The most distinctive residue of this site is an arginine. It stands among methionine, phenylalanine, proline and cysteine side chains, so a binder has to satisfy a positive charge and cover greasy surface in the same small area. The target is a bacterial peptidylprolyl isomerase, and the sequence shown may be only one domain of it. Enzymes of this family speed the cis-trans switching of the peptide bond before proline. The binder is an antibody Fv, with one heavy and one light variable domain. Everything below, structures and rankings alike, is a model's prediction that no experiment has tested.

Target: MSQVRASHILLMYKGSMRSTATRSKDEALQQITDLKSQIDSGADFADLARKHSDCPSSRSGGDLGSFGKGQMVKPFEDATYSMEVGHTSGIVETDFGYHLIQRTG

Starting design, heavy chain then light chain: VH: EVQLVESGGGLVQPGGSLRLSCAASGFTLSTYIIHWVRQAPGKGLEWVASIKSSLGSTSYADSVKGRFTISADTSKNTAYLQMNSLRAEDTAVYYCARESQTKDYYYLDYWGQGTLVTVSS VL: DIQMTQSPSSLSASVGDRVTITCRASQSIYIELAWYQQKPGKAPKLLIYSATTLQSGVPSRFSGSRSGTDFTLTISSLQPEDFATYYCQQGLWLSPGLITFGQGTKVEIK

Predicted complex (target, then binder):
């Protein structure tokens, strides 16, 4: 497998990788769980990313574009490569915080 | 004022070991990502390793994996690079540098002056 | 595999010349690019971050630009203190250990 494409929503917490967030780890988990519930109920992933994501990709609705192996932190890479195009992951934890990942290609 | 000071360089034979230190002042080292970047004589910059010690997070360039270990001692506000199984191609000036702490950027805003490691028979 | 292609590897120029240095990234995802200046025997010094933003204290004759994965550092009127080697640097935001430098461009007096 050469390349995949994904969008994501990231909630960081105080002290996570590159974070300027002030929320606790427990608060981040609670909030990403709520976002997952909203997505499962039909909320638009890109709109939630623009409103809530702590990643710079929030400006593009969470779109990260295409990437290959070795270009993202391992838990993110593994989750993305393991799911089918069009699917949204469960909650994925990385050193950055908590992610919801949608594979788009 | 933010400062980084490297030490521990010197002459070593191939297969030998050295431990480099990067003493930080003016900021809490453990909350930043600290990088080692090396420069062989007359050559360009090569990233070597990074650590964010508050997370226990480390990364290494492929050229040094299994031979080099980055670590930190928060009580001394100091990062270390343990270099084992040294080779001639490891000869370089070794810089430590601090990664900026902004949401959108990962550039190296403060650098030490470097410490020379020479690996030669 | 992340690669930065920097060109030229060296150039000769006179004081007052306009100098242009380029870096090309091997991929388009989340490339943030910085430019560094290094004088002989000294550590690199940050000039430009986020491709176009001048670091505090950097003269306005330095500028950066971006077009897709192509990045340019321009010195509008070269000064004697600008003879140095210049490096671009990129990293992936979600891979904090993956930092890549261009090969460098040595700017020499003609």
């Amino acid at each position: 497998m050469s390349q995949v494409r994904a969008s994501h929503i990231l909630l960081m917490y105080k002290g996570s990788m590159r974070s300027t967030a002030t929320r606790s780890k427990d608060e981040a988990l609670q909030q990403i769980t709520d976002l997952k519930s909203q997505i499962d109920s039909g909320a638009d992933f890109a709109d939630l990313a623009r409103k809530h994501s702590d990643c710079p990709s929030s400006r593009s609705g969470g779109d990260l574009g295409s990437f290959g192996k070795g270009q993202m932190v391992k838990p993110f890479e593994d989750a993305t490569y393991s799911m089918e195009v069009g699917h949204t992951s469960g909650i994925v934890e990385t050193d950055f915080g908590y992610h919801l990942i949608q594979r788009t290609g | 004022e933010v400062q980084l000071v490297e030490s521990g360089g010197g002459l070593v034979q191939p297969g030998g070991s050295l431990r480099l230190s990067c003493a930080a002042s003016g900021f809490t080292l453990s909350t930043y990502i600290i990088h080692w970047v090396r420069q062989a004589p007359g050559k360009g910059l090569e990233w070597v390793a990074s650590i964010k010690s508050s997370l226990g997070s480390t990364s290494y360039a492929d050229s040094v994996k299994g031979r080099f270990t980055i670590s930190a001692d928060t009580s001394k506000n100091t990062a270390y690079l343990q270099m084992n199984s040294l080779r001639a191609e490891d000869t370089a000036v070794y810089y430590c540098a601090r990664e900026s702490q902004t949401k959108d950027y990962y550039y190296l805003d403060y650098w030490g002056q470097g410490t020379l490691v020479t690996v030669s028979s | 595999d992340i690669q930065m292609t920097q060109s030229p590897s060296s150039l000769s120029a006179s004081v007052g010349d306009r100098v242009t240095i380029t870096c090309r990234a091997s991929q388009s995802i989340y490339i943030e690019l910085a430019w560094y200046q290094q004088k002989p025997g000294k550590a690199p010094k940050l000039l430009i971050y986020s491709a176009t933003t001048l670091q505090s204290g950097v003269p306005s004759r330095f500028s950066g630009s971006r077009s897709g994965t192509d990045f340019t550092l321009t010195i509008s009127s070269l000064q004697p203190e600008d003879f140095a080697t210049y490096y671009c640097q990129q990293g992936l935001w979600l891979s904090p250990g993956l930092i890549t430098f261009g090969q460098g461009t040595k700017v020499e007096i003609k």

Residues are numbered sequentially along each chain, so antibody positions may differ from those in the usual schemes.

The arginine is target Arg18. In the starting design, heavy Glu99 forms a salt bridge with it, heavy Tyr106 packs against it, and light Trp93 both packs on it and reaches it with a backbone hydrogen bond. Next to it, target Met17 lies under heavy Ile33, Lys52 and Leu55 and light Pro96. Farther out, heavy Asp104 pairs with target Arg59, and light Leu94 sits among target His8, Leu64, Met72 and Phe96. Each variant below is built on the template, meaning the best-ranked design so far, and a mutation is carried forward only when its variant ranks better.

The first variant carries heavy K52G, in CDR-H2. It ranks worse than the starting design, which stays the template. Lys52 uses its side chain to hydrogen-bond to the backbone of target Ser16, and it also packs on target Met17. Glycine has no side chain to do either, and position 52 is left without a steady contact. Heavy Leu55 loses its packing on Met17 as well. Two new contacts appear, heavy Gln101 on target Thr20 and a hydrogen bond from heavy Lys103 to the backbone of target Ser53, but they don't seem to make up for the loss. The likely reason is simply the missing lysine side chain.

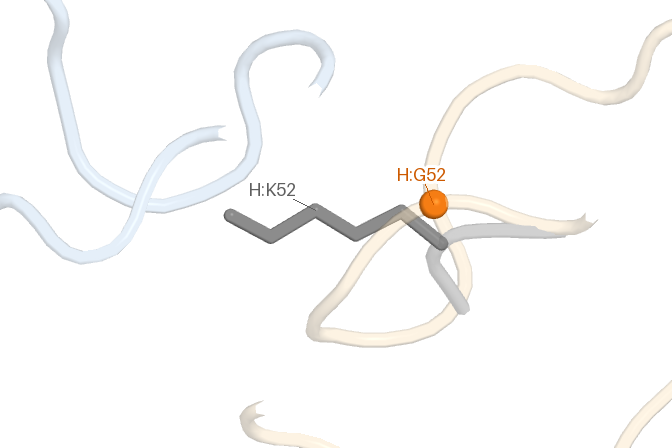
Heavy K52G with the old binder laid onto the new pose, old side chain in gray and new one in orange; target residues would be blue, but none is close enough to be drawn. Here and below, any dashes link polar atoms that lie close in one sampled model; the discussion ignores those that don't recur across predictions.

Next come two light-chain mutations together, Y30I + W93F, in CDR-L1 and CDR-L3. The pair ranks better and becomes the new template. Tyr30 packs on target Pro56, Ser57 and Leu64, whereas Ile30 makes no steady contact at all. Phe93 gives up Trp93's contact with target Leu10 but still packs on Met12, Arg18, Cys55, Pro56 and Phe96, and its backbone hydrogen bond to Arg18 remains. A smaller aromatic ring may suit this pocket at least as well as tryptophan. That is only an inference, because the mutations are tested together and neither can be given the credit.

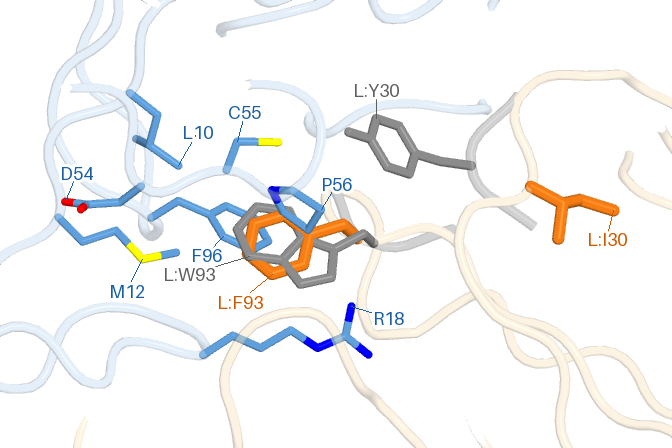
Light Y30I + W93F, shown with target Leu10, Met12, Arg18, Asp54, Cys55, Pro56 and Phe96.

Heavy Q101Y changes a residue in CDR-H3, and the variant ranks better, so tyrosine is carried forward. In the template Gln101 only grazes target Thr20. Tyr101 packs on Thr20 and also on Ser19 and Arg18, extending the heavy chain's cover over the arginine. The gain comes even though heavy Lys52 loses its hydrogen bond to the backbone of Ser16. A plausible reason is size: the aromatic ring offers far more surface for packing than glutamine does.

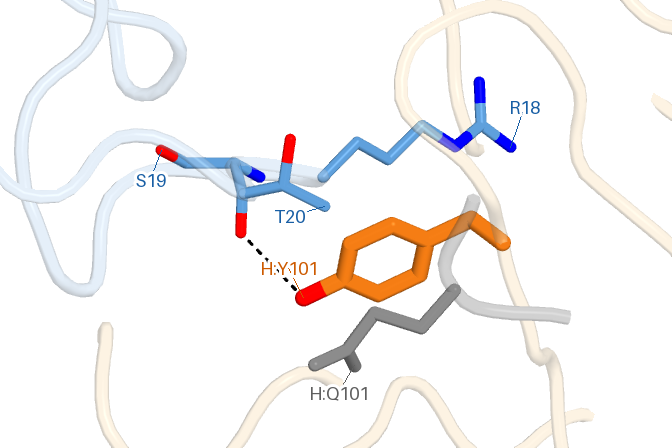
Heavy Q101Y beside target Arg18, Ser19 and Thr20.

Back in CDR-H2, the mutation is heavy L55Y. This variant ranks far worse, and Leu55 stays. On contacts alone that is surprising. Leu55 packs only on target Met17, while Tyr55 packs on Ser16, Met17 and Asp95 and hydrogen-bonds to the backbone of Gly15 and Ser16. The listed contacts don't explain the drop. The case is a useful warning that a longer list of contacts isn't the same as a better predicted interface.

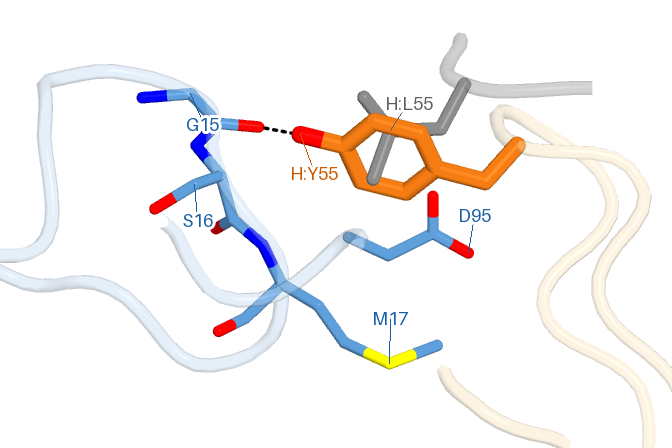
Heavy L55Y with target Gly15, Ser16, Met17 and Asp95.

With light G91Q, in CDR-L3, the ranking hardly moves, and the template is kept. Gly91 has no steady contact with the target. Gln91 forms a hydrogen bond to target Arg18, and light Gln27 gains one to target Gln71, while light Leu98 stops packing on Gln71. The added polar contact may be offset by that loss, or may count for little where Arg18 is already well engaged.

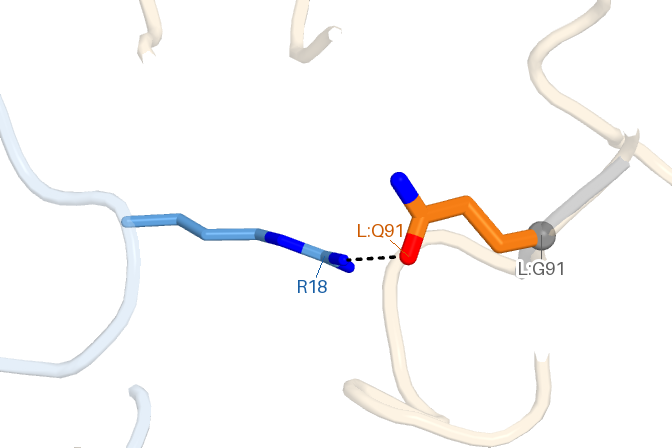
Light G91Q next to target Arg18.

Heavy L55S + light L94I touches both chains at once, in CDR-H2 and CDR-L3. The variant ranks worse, so both leucines remain. Ser55 barely reaches target Met17 and Asp95, where Leu55 packs on Met17. At the other site, Ile94 still packs on His8, Met72, Phe76 and Phe96 of the target and adds Cys55 and Leu64, but the backbone-to-backbone hydrogen bond that Leu94 makes with target Val73 is gone. Neighboring contacts shift too: light Phe93 leaves Cys55, light Leu92 moves from Gln71 to Met72, light Ile31 packs on Pro56, and light Ser95 gains a backbone hydrogen bond to Arg18. The weaker packing of a small polar serine and the lost backbone bond are both possible causes, and this variant can't separate them.

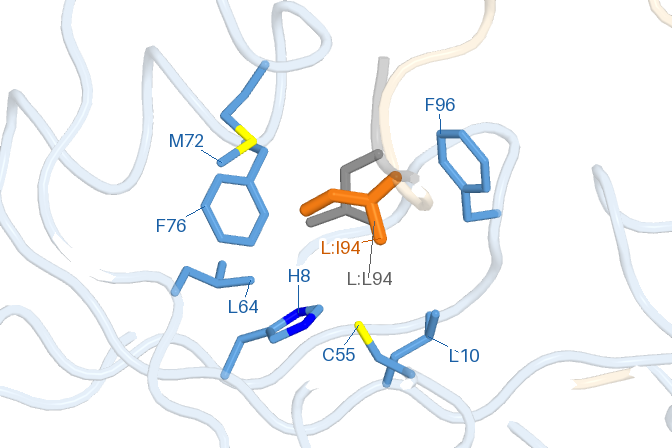
The light L94I part of heavy L55S + light L94I, with target His8, Leu10, Cys55, Leu64, Met72, Phe76 and Phe96.

Light F93E puts an acid in the pocket held by Phe93. It ranks far worse, and the phenylalanine stays. Glu93 still packs on target Cys55 and Pro56, but the contacts with Met12, Arg18 and Phe96 are lost, as is the backbone hydrogen bond to Arg18. An acid near an arginine might look promising, yet no salt bridge forms here. The likely problem is a charged side chain in a largely nonpolar pocket.

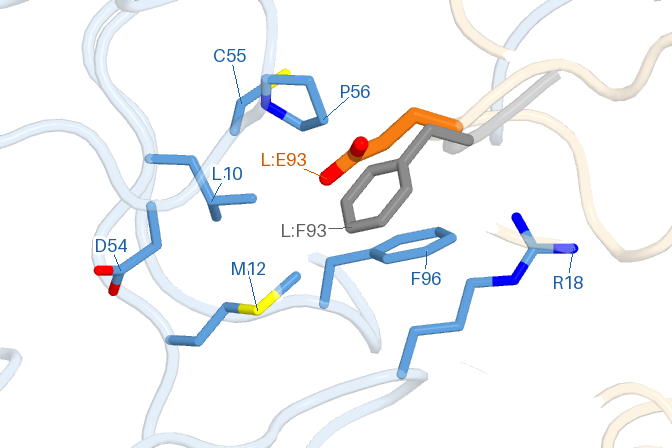
Light F93E among target Leu10, Met12, Arg18, Asp54, Cys55, Pro56 and Phe96.

For heavy S57V, again in CDR-H2, the result is about level with the template, and serine is kept. Ser57 makes a hydrogen bond to target Asp95. Val57 can't, but it packs on Asp95 and on Met17 instead, while light Pro96 loses its own packing on Met17. One kind of contact seems to be traded for another at little net cost.

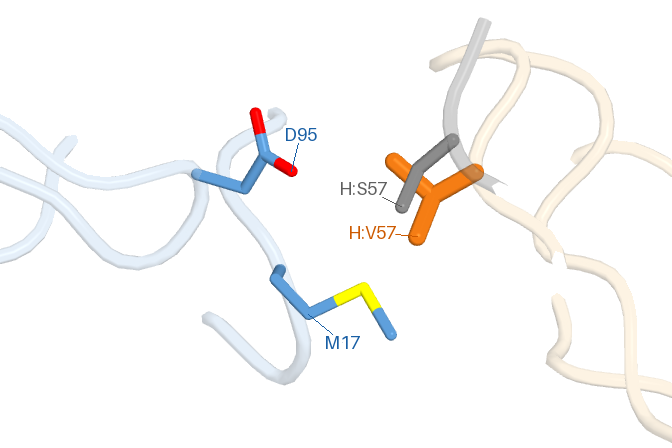
Heavy S57V with target Met17 and Asp95.

Light L98T, at the far end of CDR-L3, also ranks about the same, so Leu98 stays in the template. The leucine packs on target Gln71, and the threonine makes no steady contact. A backbone hydrogen bond from light Leu92 to Arg18 disappears as well. Since neither loss shifts the ranking noticeably, the contact at position 98 appears to be a minor one.

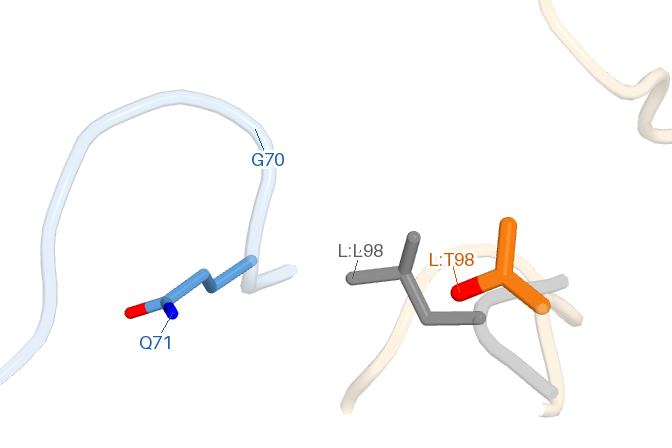
Light L98T with target Gly70 and Gln71.

Position 93 of the light chain is changed again, this time by F93N. The variant ranks far worse and is not carried forward. Asn93 only brushes target Arg18 and Phe96. The packing on Met12, Cys55 and Pro56 is gone, and so is the backbone hydrogen bond to Arg18. Asparagine has no charge, so charge alone can't account for the poor results at this position. A small polar side chain probably can't fill the space that the aromatic ring covers.

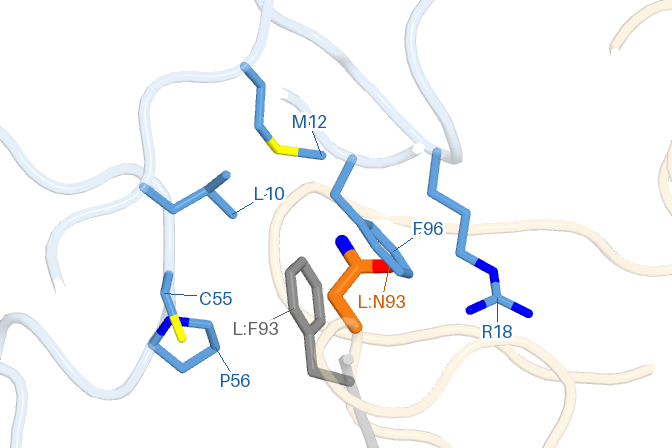
Light F93N with target Leu10, Met12, Arg18, Cys55, Pro56 and Phe96.

Light P96F, also in CDR-L3, ranks better and gives a new template. Both chains now have a Phe96 in the story, one in the target and one in the light chain. Pro96 packs on target Met17 and target Phe96; light Phe96 keeps Met17 but not target Phe96. Nearby, the backbone hydrogen bond to Arg18 passes from light Leu92 to light Ser95. The list of contacts doesn't grow, so it gives only partial support for the gain. One reasonable guess is that the larger aromatic side chain covers Met17 more fully.

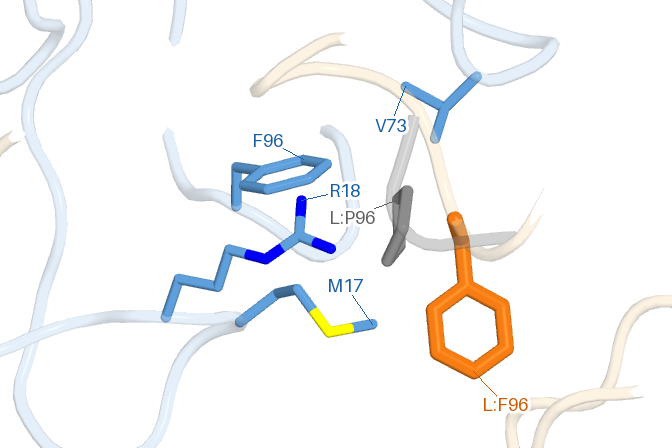
Light P96F near target Met17, Arg18, Val73 and Phe96.

From this template, light F96V ranks worse, and phenylalanine is retained. Val96 makes no steady contact with the target, so the packing on Met17 is lost, and heavy Ile33 also stops packing on Arg18. Some contacts appear elsewhere: heavy Leu55 on Ser16, light Leu94 on His99, and a hydrogen bond from the light Ser95 side chain to the backbone of Gln71. Valine is nonpolar too, so the shortfall here is probably one of size.

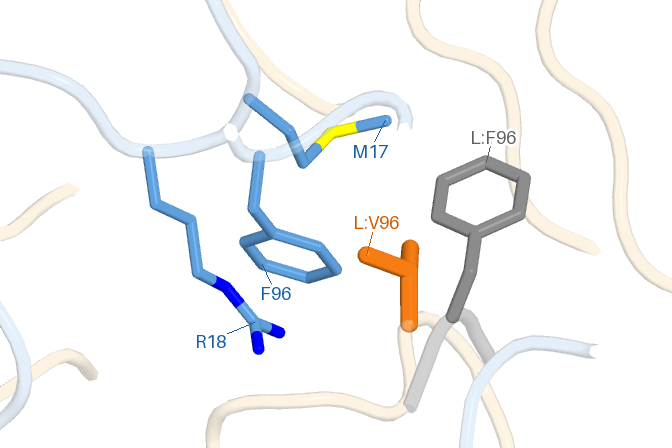
Light F96V with target Met17, Arg18 and Phe96.

Heavy Y101D + light F96Y pairs a CDR-H3 mutation with one in CDR-L3. It ranks far worse, and the template is unchanged. Asp101 barely reaches target Thr20, where Tyr101 packs on Arg18, Ser19 and Thr20. Light Tyr96, by contrast, packs on target Met17, Val73 and Phe96, more than light Phe96 does. Heavy Tyr105 picks up Pro56 and light Ile29 picks up Phe67, but the salt bridge between heavy Asp104 and target Arg59 breaks. The contacts point toward the loss of the tyrosine at 101, though the pair doesn't prove it, and Tyr96 remains unjudged on its own.

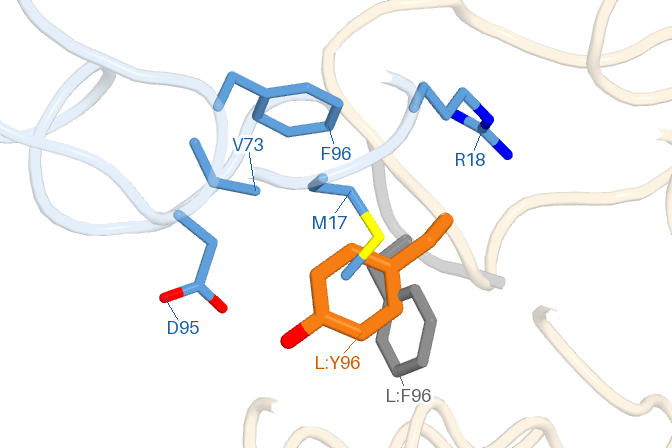
The light F96Y part of heavy Y101D + light F96Y, with target Met17, Arg18, Val73, Asp95 and Phe96.

Light F96K places a positive charge at the same light-chain position, and the variant ranks far worse. Phe96 stays. Lys96 loses Met17 and just grazes Val73. The salt bridge from heavy Asp104 to Arg59 is missing, light Leu98 no longer packs on Gln71, and the only gain is heavy Leu55 on Ser16. A charged side chain is probably a poor replacement for an aromatic one over Met17.

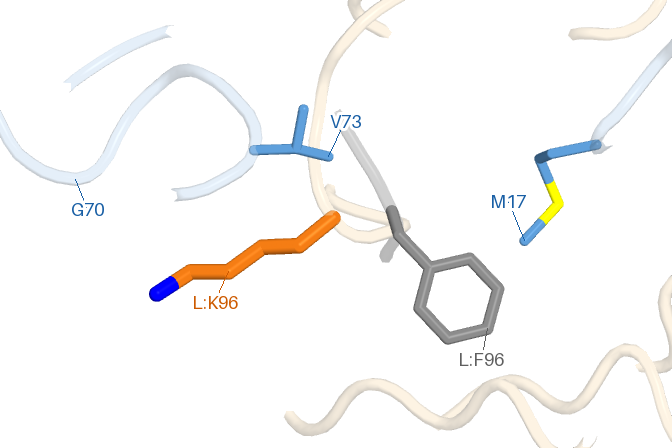
Light F96K with target Met17, Gly70 and Val73.

Heavy S53P, in CDR-H2, ranks about the same as the template, so serine is kept. Neither Ser53 nor Pro53 has a steady contact with the target. The one listed change is that light Leu98 stops packing on Gln71. A position that doesn't touch the target would be expected to matter little, and that fits the result.

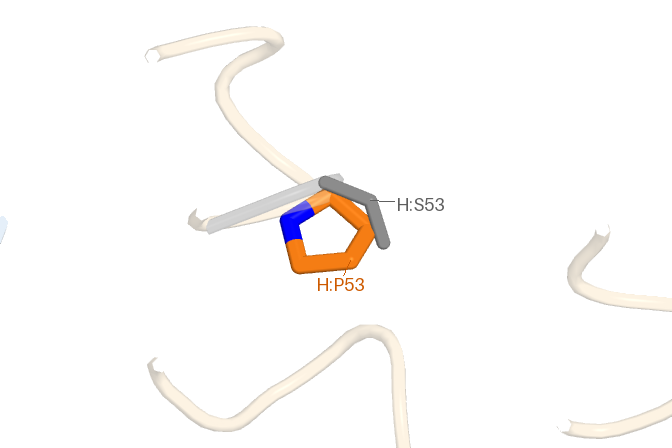
Heavy S53P, where no target residue is close enough to be drawn.

The best design is therefore the template that came from light P96F. It carries heavy Q101Y and light Y30I, W93F and P96F, and it ranks far better than the starting design, with a confidently predicted interface.

Best design, heavy chain then light chain: VH: EVQLVESGGGLVQPGGSLRLSCAASGFTLSTYIIHWVRQAPGKGLEWVASIKSSLGSTSYADSVKGRFTISADTSKNTAYLQMNSLRAEDTAVYYCARESYTKDYYYLDYWGQGTLVTVSS VL: DIQMTQSPSSLSASVGDRVTITCRASQSIIIELAWYQQKPGKAPKLLIYSATTLQSGVPSRFSGSRSGTDFTLTISSLQPEDFATYYCQQGLFLSFGLITFGQGTKVEIK

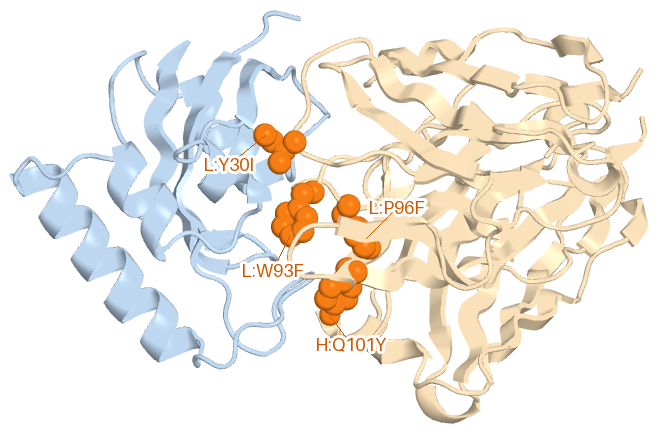
The whole complex of the best design, with the target in pale blue, the binder in pale orange and the side chains that differ from the start as orange spheres.

What the predictions favor at this site is an aromatic and nonpolar surface around Arg18 and Met17, with charge kept to the places where it finds a partner. Light position 93 is the clearest case. It wants an aromatic side chain that fills the pocket formed by Met12, Arg18, Cys55 and Pro56, and both glutamate and asparagine do badly there. Phenylalanine is preferred to tryptophan only as part of a pair with Y30I, so that choice is less certain. Light position 96 favors phenylalanine over Met17; proline and valine rank lower, lysine much lower, and tyrosine hasn't been tested alone.

On the heavy chain, position 101 favors tyrosine over glutamine, packing on Arg18, Ser19 and Thr20. Aspartate looks like a poor choice there, though it appears only in a pair. Position 55 should stay leucine: tyrosine is much worse despite its extra contacts, and serine belongs to a pair that ranks worse. Lysine at 52 beats glycine in the starting design, although it has no steady contact in the best one, so its value there is uncertain. Leucine at light 94 is a sensible default for its nonpolar packing and its backbone bond to Val73, but isoleucine has been tried only alongside L55S.

Acids are useful where they meet an arginine, as heavy Glu99 does with Arg18 and heavy Asp104 with Arg59. Both pairs are present in the best design, but neither acid has been mutated, so their importance is inferred. Heavy 53 and 57 and light 91 and 98 tolerate the single changes tried, which makes them reasonable places to adjust other properties. The main things to avoid are polar or charged side chains at light 93, a lysine or an undersized side chain at light 96, and the assumption that more contacts always mean a better predicted binder.